User: The target is a HotDog ACOT-type domain-containing protein from the Terrabacteria group, possibly just one domain of it.

Target sequence: MSEARMLEIIFPANTNNLGTAFGGHILSLMDKAASIAAVRHCRKTVVTVSMDTVTFHVPIKVGDAVNLYAQVVKVGRTSMHIQVDVHKENLATAEQVLATSGRFVFVALDAEGKPTPVPPLDHVHD

Starting binder: DEEEDEEDEKEVEKVLKKMMKVLKKSDDGEDFKEFKKIMYKRFKKSFKKIMKNDPGISEEEKKSLKETMFSIFMRHAFIIAALAKKKKEKKQ

Folding the sequences together gives this model.
């Protein structure tokens, strides 16, 4: 339940002149997926407070599909640590590889904008 | 372990409480500048961590990442300001 999947196609507008997706575009998709996983975990307003260990393993090219998988892997009292993995798929060949990974930290806020407790982490989904 | 996570959580709570305090006391211009300074420090810390993990990243990619991360961290300011405004309207 504390997870999110996103599927996107990389269009030329989000690539450099060599057809490689901008890292910032990929990072924005990762933050979006992570925020959804965080909201699903706590059902409150969430804010990104940290991005750790973001690694760009393999270039993503125009026309690739990217599958983002965001999962809450650890929780504190008000914080949620989300692992985001981005797999690219070459739609012509069906080849898939892990292209980008990273860890985001979100904090839940109450209606007054103060940090508020989040539920404990459930059993492993799979 | 849990102690490291708890210290990180307390640091995050401290930063967010300071932001909320600033927004509640403020007129719009000057306190917003102070809030932006706090969020800029958070952005710089995260940006340094990402650059440390990928030292061979091109200048074009650095710019793309910097702009995106800056936008994400400035979203904190907008969210907290919106929540503070909503609270004031409710009081009226």
């Amino acid at each position: 339940m504390s997870e999110a999947r996103m599927l996107e196609i990389i269009f030329p507008a989000n690539t450099n002149n060599l057809g490689t997706a901008f890292g910032g575009h990929i990072l924005s998709l990762m933050d979006k997926a992570a925020s959804i996983a965080a909201v699903r975990h706590c059902r409150k307003t969430v804010v990104t407070v940290s991005m750790d260990t973001v690694t760009f393993h393999v270039p993503i090219k125009v026309g690739d599909a990217v599958n983002l998988y965001a999962q809450v892997v650890k929780v504190g009292r008000t914080s949620m640590h989300i692992q985001v993995d981005v797999h690219k798929e070459n739609l012509a060949t069906a080849e898939q590889v892990l292209a980008t990974s990273g860890r985001f930290v979100f904090v839940a806020l109450d209606a007054e904008g103060k940090p508020t407790p989040v539920p404990p982490l459930d059993h492993v989904h799979d | 372990d849990e102690e490291e996570d708890e210290e990180d959580e307390k640091e995050v709570e401290k930063v967010l409480k300071k932001m909320m305090k600033v927004l509640k006391k403020s007129d719009d211009g000057e306190d917003f500048k102070e809030f932006k300074k706090i969020m800029y420090k958070r952005f710089k810390k995260s940006f340094k961590k990402i650059m440390k993990n990928d030292p061979g990243i091109s200048e074009e990619e650095k710019k793309s990442l910097k702009e995106t991360m800056f936008s994400i961290f400035m979203r904190h300011a907008f969210i907290i300001a919106a929540l503070a405004k909503k609270k004031k309207e409710k009081k009226q």

Every structure and every effect on binding here is a prediction from a computer model, not a measurement.

In the first step, what do the binder substitutions D5E, L65I and I72E do?

Advisor: They come out behind in the prediction, so the starting binder remains the parent sequence. In the parent, Asp5 of helix 1 forms a salt bridge with target Lys74, while Leu65 and Ile72 of helix 3 lie against target Leu27 and Met51, respectively. The variant cannot be placed reliably. Glu72 may be repelled by the neighboring target Asp31, but no substitution is isolated.

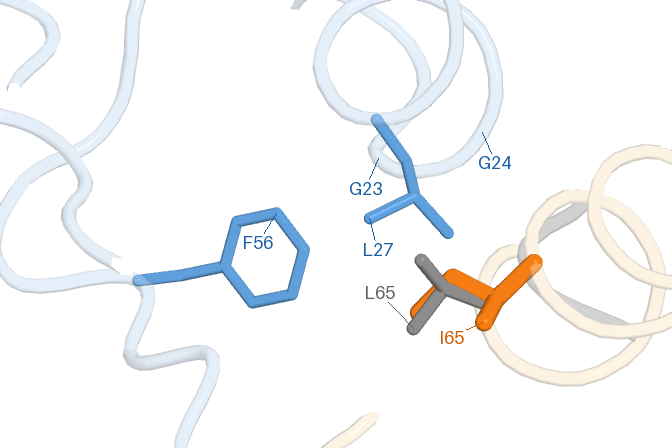
L65I beside target Gly23, Gly24, Leu27 and Phe56, with the old side chain gray, the new one orange and target residues blue. Each close-up shows one of several predicted models, with close polar atoms joined by dashes; the discussion ignores those that don't recur across predictions.

User: What about N53V with T68L?

Advisor: That pair is inferior by the score and is dropped. Binder Asn53, in helix 2, only grazes the target, whereas Thr68, in helix 3, sits against target Gly24, Leu27 and Ser28 and hydrogen-bonds to the Gly24 backbone. Leucine lacks that hydroxyl and might crowd the site, though the variant's position is too uncertain to tell.

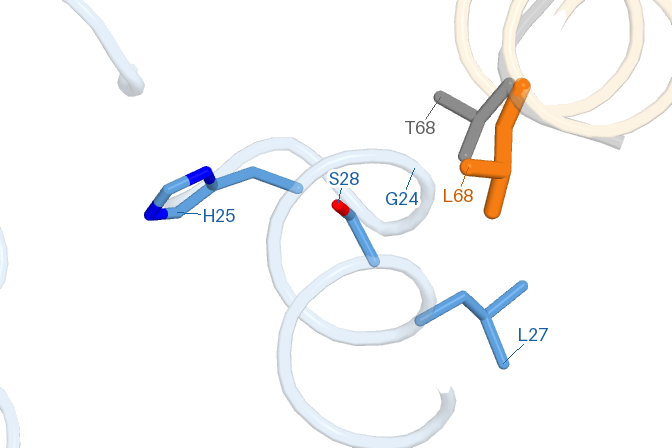
T68L near target Gly24, His25, Leu27 and Ser28.

User: And D5T with I72H?

Advisor: The prediction puts them behind the parent, which stays. Threonine has no charge to pair with target Lys74, and histidine puts a polar ring where isoleucine meets target Asp31, Thr48 and Met51. Either could matter, and no dependable arrangement emerges to separate them.

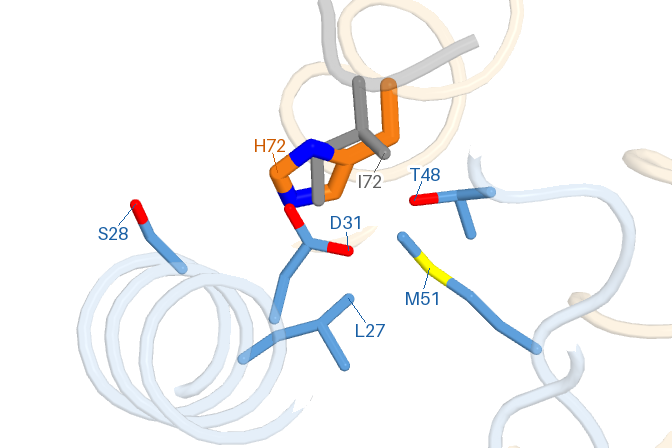
I72H among target Leu27, Ser28, Asp31, Thr48 and Met51.

User: How does L65V fare alone?

Advisor: It comes out about level and is not adopted. The shorter valine still reaches target Gly23 and Phe56 but loses Leu27, suggesting that this particular contact is dispensable here.

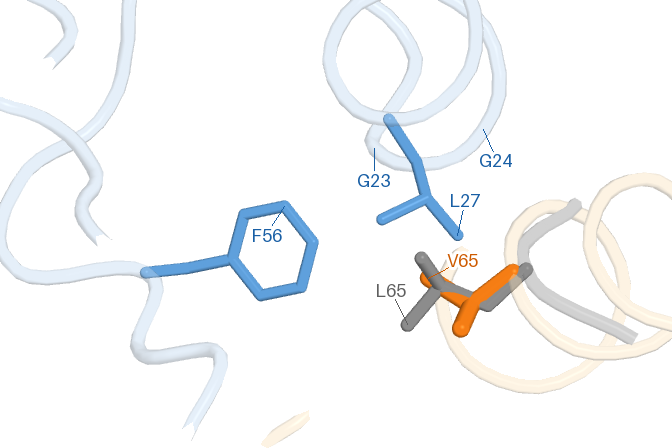
L65V with target Gly23, Gly24, Leu27 and Phe56.

User: What happens with H76N and L83Y?

Advisor: They come out ahead in the prediction and enter the parent sequence. Both lie in helix 3. Asn76 keeps the histidine's contact with target Val47 and its hydrogen bond to the Thr48 backbone. Leu83 meets only target Gly113, whereas tyrosine also reaches Ala111 and Thr45, hydrogen-bonding to the latter. That wider reach is a plausible source of the gain, although Asn76 may contribute.

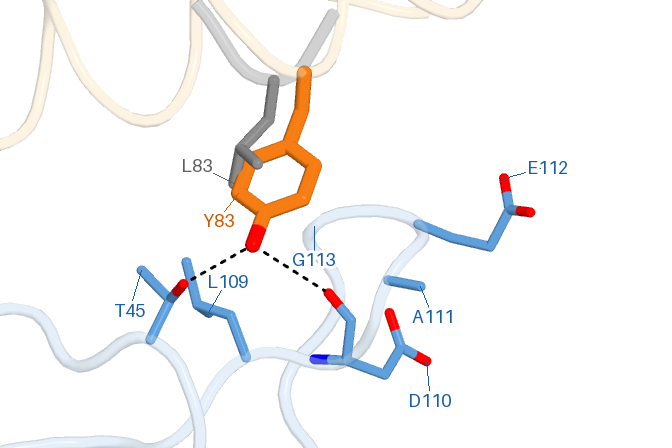
L83Y beside target Thr45 and the loop from Leu109 to Gly113.

User: How do D5E and S64A compare with that parent?

Advisor: By the score they are inferior, and neither is kept. Glu5 retains the charge but loses the salt bridge to target Lys74. Ala64, in helix 3, gives up the serine's contact with target Phe22 and its hydrogen bond to the Gly24 backbone. Helix 1 also loses contacts with target Val49, Arg77 and Val107, and new ones elsewhere apparently fail to compensate.

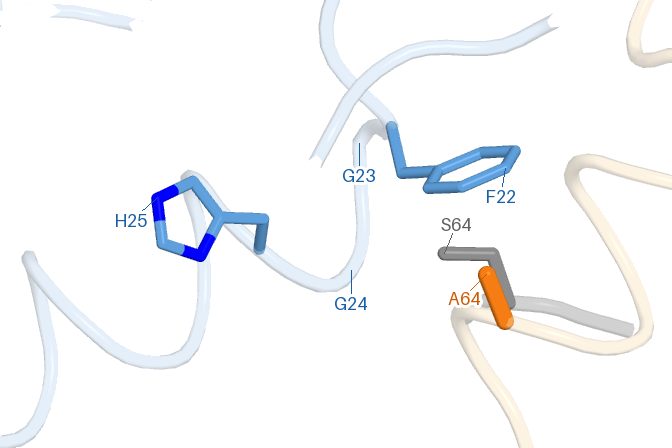
S64A next to target Phe22, Gly23, Gly24 and His25.

User: What does S46W do?

Advisor: It falls behind in the prediction, leaving the parent unchanged. Binder Ser46, in helix 2, hydrogen-bonds to the backbone of target Met51. Tryptophan is probably too bulky to sit so close to that strand, though the model finds no convincing placement for the variant.

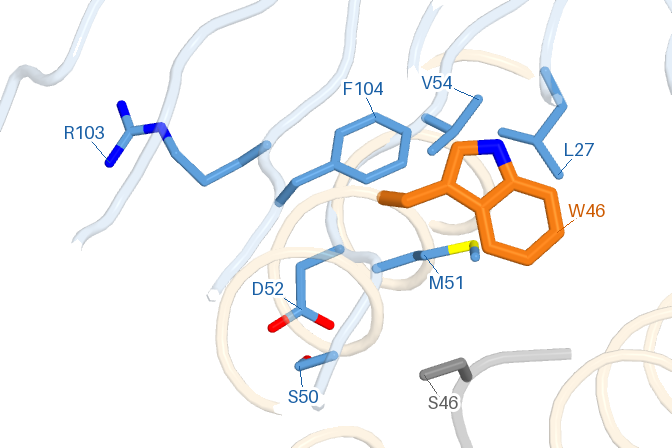
S46W laid onto the earlier design's pose, near target Leu27, Ser50, Met51, Asp52, Val54, Arg103 and Phe104.

User: And S46R together with E60N?

Advisor: These are inferior by the score and are set aside. Arginine replaces the small hydroxyl at the target Met51 backbone, and asparagine shortens a helix 3 side chain resting on target Phe22. The variant's placement is again unreliable. Both large replacements for Ser46 fit a shortage of room, but E60N clouds this comparison.

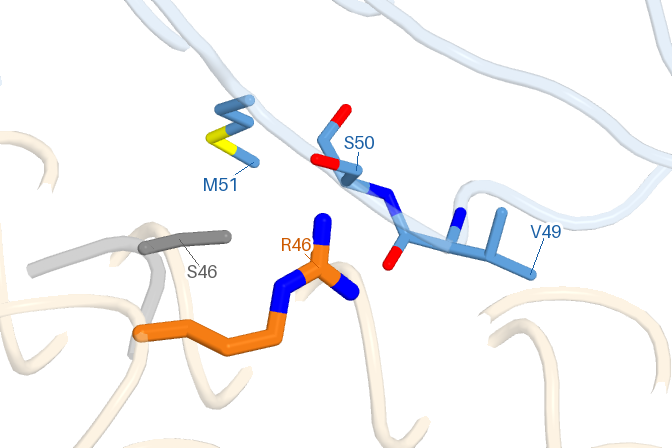
S46R laid onto the earlier design's pose, beside target Val49, Ser50 and Met51.

User: What is the effect of D54N?

Advisor: It comes out far ahead in the prediction and joins the parent sequence. Binder Asp54, in the loop between helices 2 and 3, only brushes target Phe56. Asparagine hydrogen-bonds to the backbone of both target Val54 and Phe56. An amide can donate as well as accept hydrogen bonds, while a carboxylate only accepts, which likely makes asparagine the better partner for an exposed strand edge. Binder Phe73 also gains contact with target Ser50 and Met51, though some contacts elsewhere lapse.

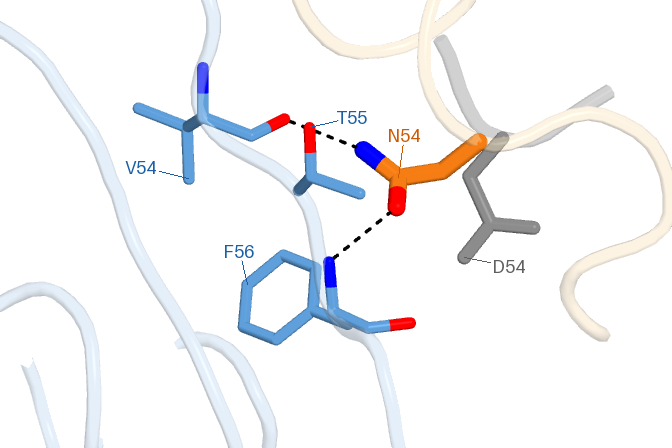
D54N alongside target Val54, Thr55 and Phe56.

User: What about F35M and E61Q?

Advisor: The pair is superior by the score, and both are carried forward. Binder position 35, in helix 2, has no lasting target contact with either side chain. In helix 3, Gln61 keeps the glutamate's hydrogen bond to the target Gly23 backbone, adds one to the Ala21 backbone and leans on Phe22. Binder Glu60 also picks up a hydrogen bond to target Asn16. The amide may explain the gain, but an indirect effect of Met35 cannot be excluded.

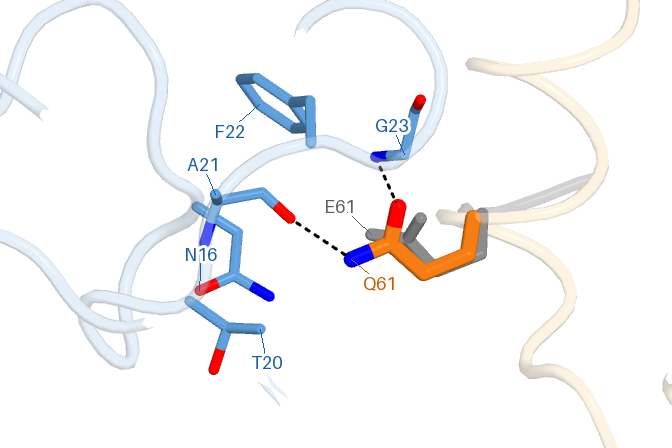
E61Q near target Asn16, Thr20, Ala21, Phe22 and Gly23.

User: How do N53R, L65I and Y83H fare?

Advisor: Together they come out ahead in the prediction, giving a new parent sequence. Asn53 simply touches target Thr53, whereas the longer arginine also hydrogen-bonds to its backbone and to Thr55. Ile65 preserves the leucine's contacts. His83 stays against target Thr45, Ala111 and Gly113 but loses the tyrosine's hydrogen bond and its contact with Glu112. Binder Ile57 now meets target Phe56. Arginine is the likeliest contributor, although it is not tested alone.

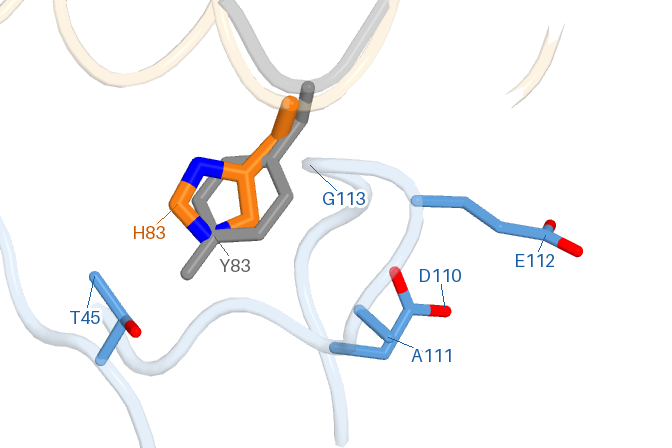
Y83H with target Thr45, Asp110, Ala111, Glu112 and Gly113.

User: What does M69I change?

Advisor: The score is essentially unchanged, and the parent keeps Met69. Both side chains reach from helix 3 to target Leu27 and Met51, so this hydrophobic patch seems to accept either shape.

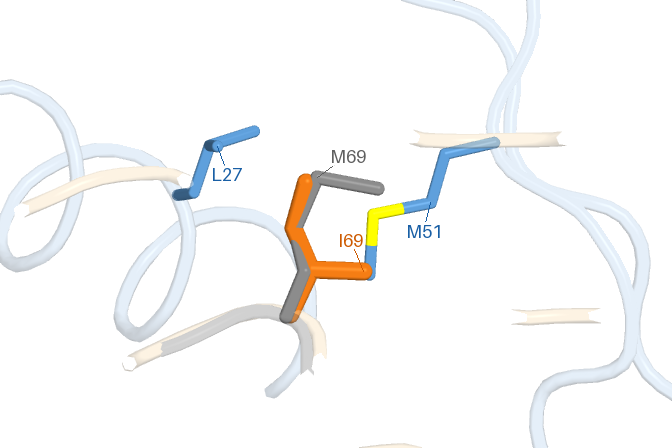
M69I facing target Leu27 and Met51.

User: And L23F with I50H?

Advisor: They land far behind in the prediction and are discarded. In helix 1, Phe23 adds target Gly113 to the leucine's contact with Lys114. In helix 2, His50 trades the isoleucine's nonpolar contact with target Val54 for a hydrogen bond to its backbone and a contact with Phe56. Binder Ser46 loses its hold on target Met51, bonding to Asp52 instead, and binder Glu9 loses target His81. The new contacts may come at the cost of a poorer overall fit, with neither substitution singled out.

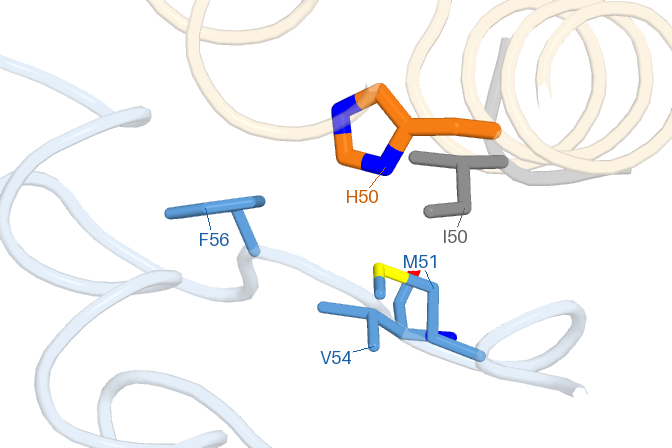
I50H beside target Met51, Val54 and Phe56.

User: What happens with N54F and H83F?

Advisor: The variant is far inferior by the score, so the parent stands. Binder Phe54 still touches target Phe56, but its ring cannot make the asparagine's backbone hydrogen bonds, and binder Ile57 loses its contact there. Phe83 spreads further than histidine, reaching target Leu109 and Glu112. Given the effect of D54N alone, losing the amide is the more likely cause.

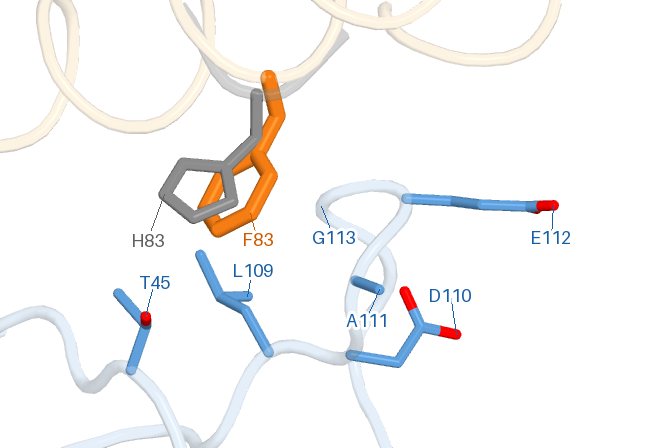
H83F against target Thr45 and the loop from Leu109 to Gly113.

User: How does N76V compare?

Advisor: It comes out behind in the prediction, and Asn76 is retained. Valine keeps the contact with target Val47 but loses Thr48, including the backbone hydrogen bond. Histidine and asparagine both make that bond, which suggests this position needs a polar group.

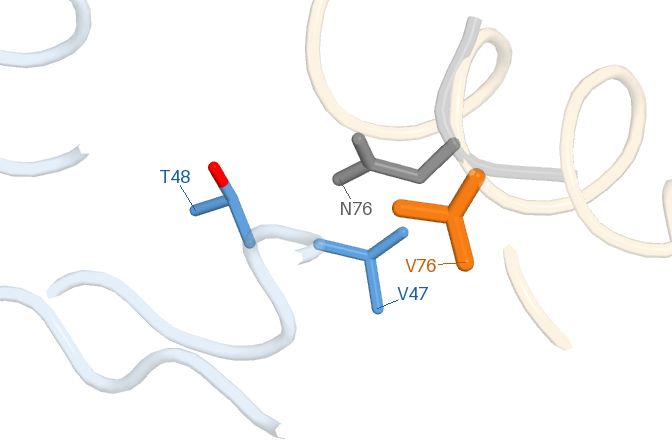
N76V next to target Val47 and Thr48.

User: What about R53F and Q61A?

Advisor: The score ranks them inferior, and they are not kept. Binder Phe53 touches target Thr53 without the arginine's hydrogen bonds to Thr53 and Thr55. Ala61 has no persistent contact, whereas glutamine engages target Ala21, Phe22 and Gly23. Both remove polar anchors, so either could be responsible.

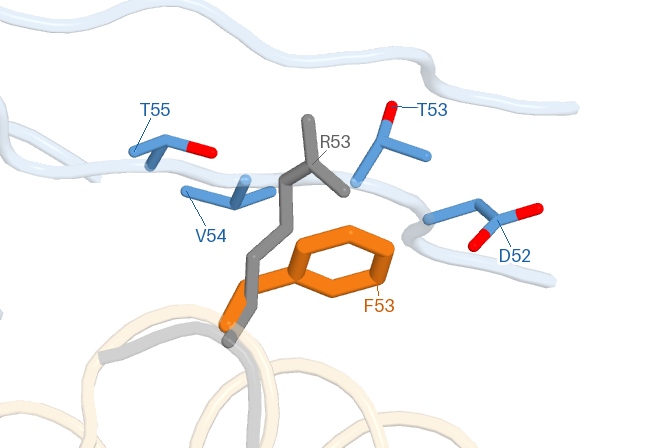
R53F along target Asp52, Thr53, Val54 and Thr55.

User: And M20D with L23T?

Advisor: This pair trails the parent in the prediction and is left out. In helix 1, Met20 covers target Lys114 and Pro115, and Leu23 touches Lys114. Asp20 reaches only the lysine, without a salt bridge, and Thr23 loses steady contact. Although binder Glu13 regains a salt bridge with target Arg77, this loop appears to prefer longer, nonpolar partners.

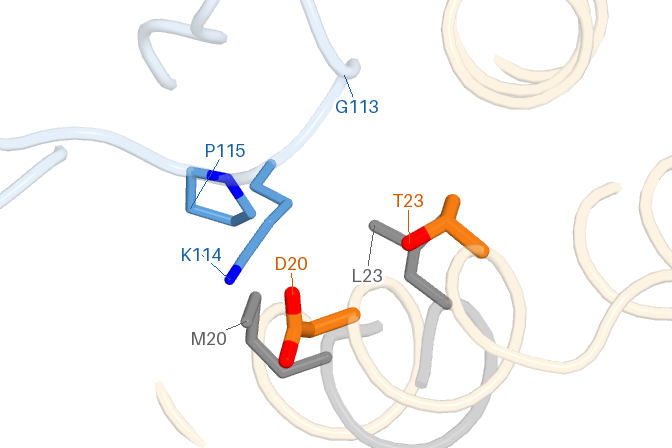
M20D and L23T near target Gly113, Lys114 and Pro115.

User: What does T68A do?

Advisor: It roughly ties with the parent in the prediction, and Thr68 stays. Alanine still touches target Gly24 but no longer Ser28. In this parent the threonine already lacks its hydrogen bond to the Gly24 backbone, which may be why removing the hydroxyl matters little.

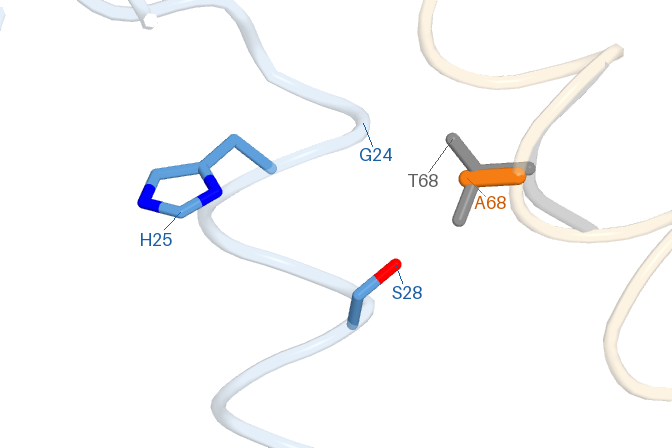
T68A beside target Gly24, His25 and Ser28.

User: How do I65V and F73L fare?

Advisor: They are inferior by the score, so neither is adopted. Binder Val65 again misses target Leu27, and binder Met69 now loses it too. Phe73, in helix 3, spans target Val49, Ser50 and Met51, while leucine makes no stable contact. Valine at position 65 is neutral in an earlier parent, so losing the aromatic ring is the stronger suspect.

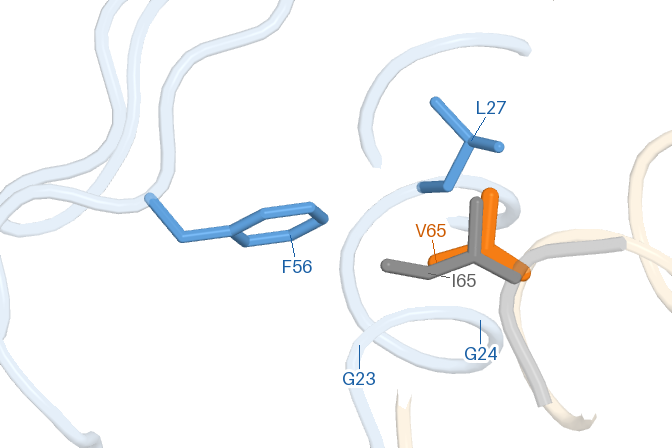
I65V with target Gly23, Gly24, Leu27 and Phe56.

User: Which design is best overall, and what does this target want from a binder?

Advisor: The best is the parent sequence formed by N53R, L65I and Y83H. It comes out far ahead of the start in the prediction, with a confidently modelled interface, and its net substitutions are F35M, N53R, D54N, E61Q, L65I, H76N and L83H.

Final binder: DEEEDEEDEKEVEKVLKKMMKVLKKSDDGEDFKEMKKIMYKRFKKSFKKIMKRNPGISEEQKKSIKETMFSIFMRNAFIIAAHAKKKKEKKQ

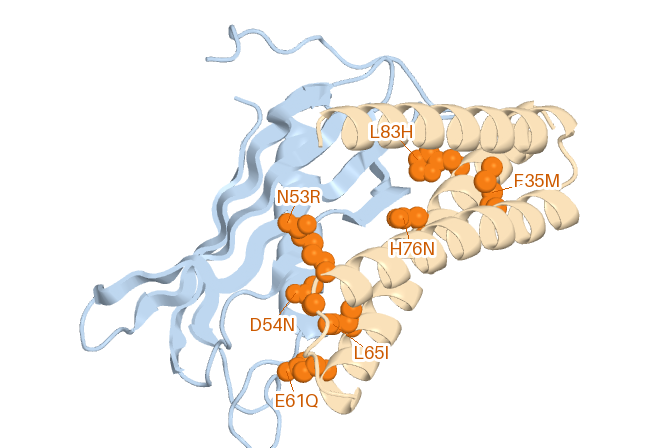
The whole final complex, with the target pale blue, the binder pale orange and side chains that differ from the start as orange spheres.

The predictions favor polar side chains that hydrogen-bond to the target's exposed backbone. The clearest cases, each tested singly, are binder Asn54 at target Val54 and Phe56, Asn76 at target Thr48, and the small Ser46 at target Met51. With less direct evidence, they favor binder Arg53 beside target Thr53 and Thr55, and binder Gln61 and Ser64 along target Ala21 to Gly24.

Between these anchors, the modelled interface relies on hydrophobic residues: binder Ile50, Ile65, Met69, Ile72 and the aromatic Phe73 cover target Leu27, Val49, Met51, Val54 and Phe56. Binder Met20 and Leu23 lie along the target loop at Lys114, and a polar ring, histidine or tyrosine, suits binder position 83 near target Thr45. There is some latitude, since valine at 65, alanine at 68 and isoleucine at 69 each change little on their own.

The predictions argue against bulk at binder position 46, aspartate at 54 and nonpolar replacements for the amides at 54 and 76. From combined substitutions only, they also caution against polar residues at 20, 23, 50 and 72, leucine at 68 and losing the ring at 73. Extra contacts seem to be a poor trade when they displace the key backbone hydrogen bonds.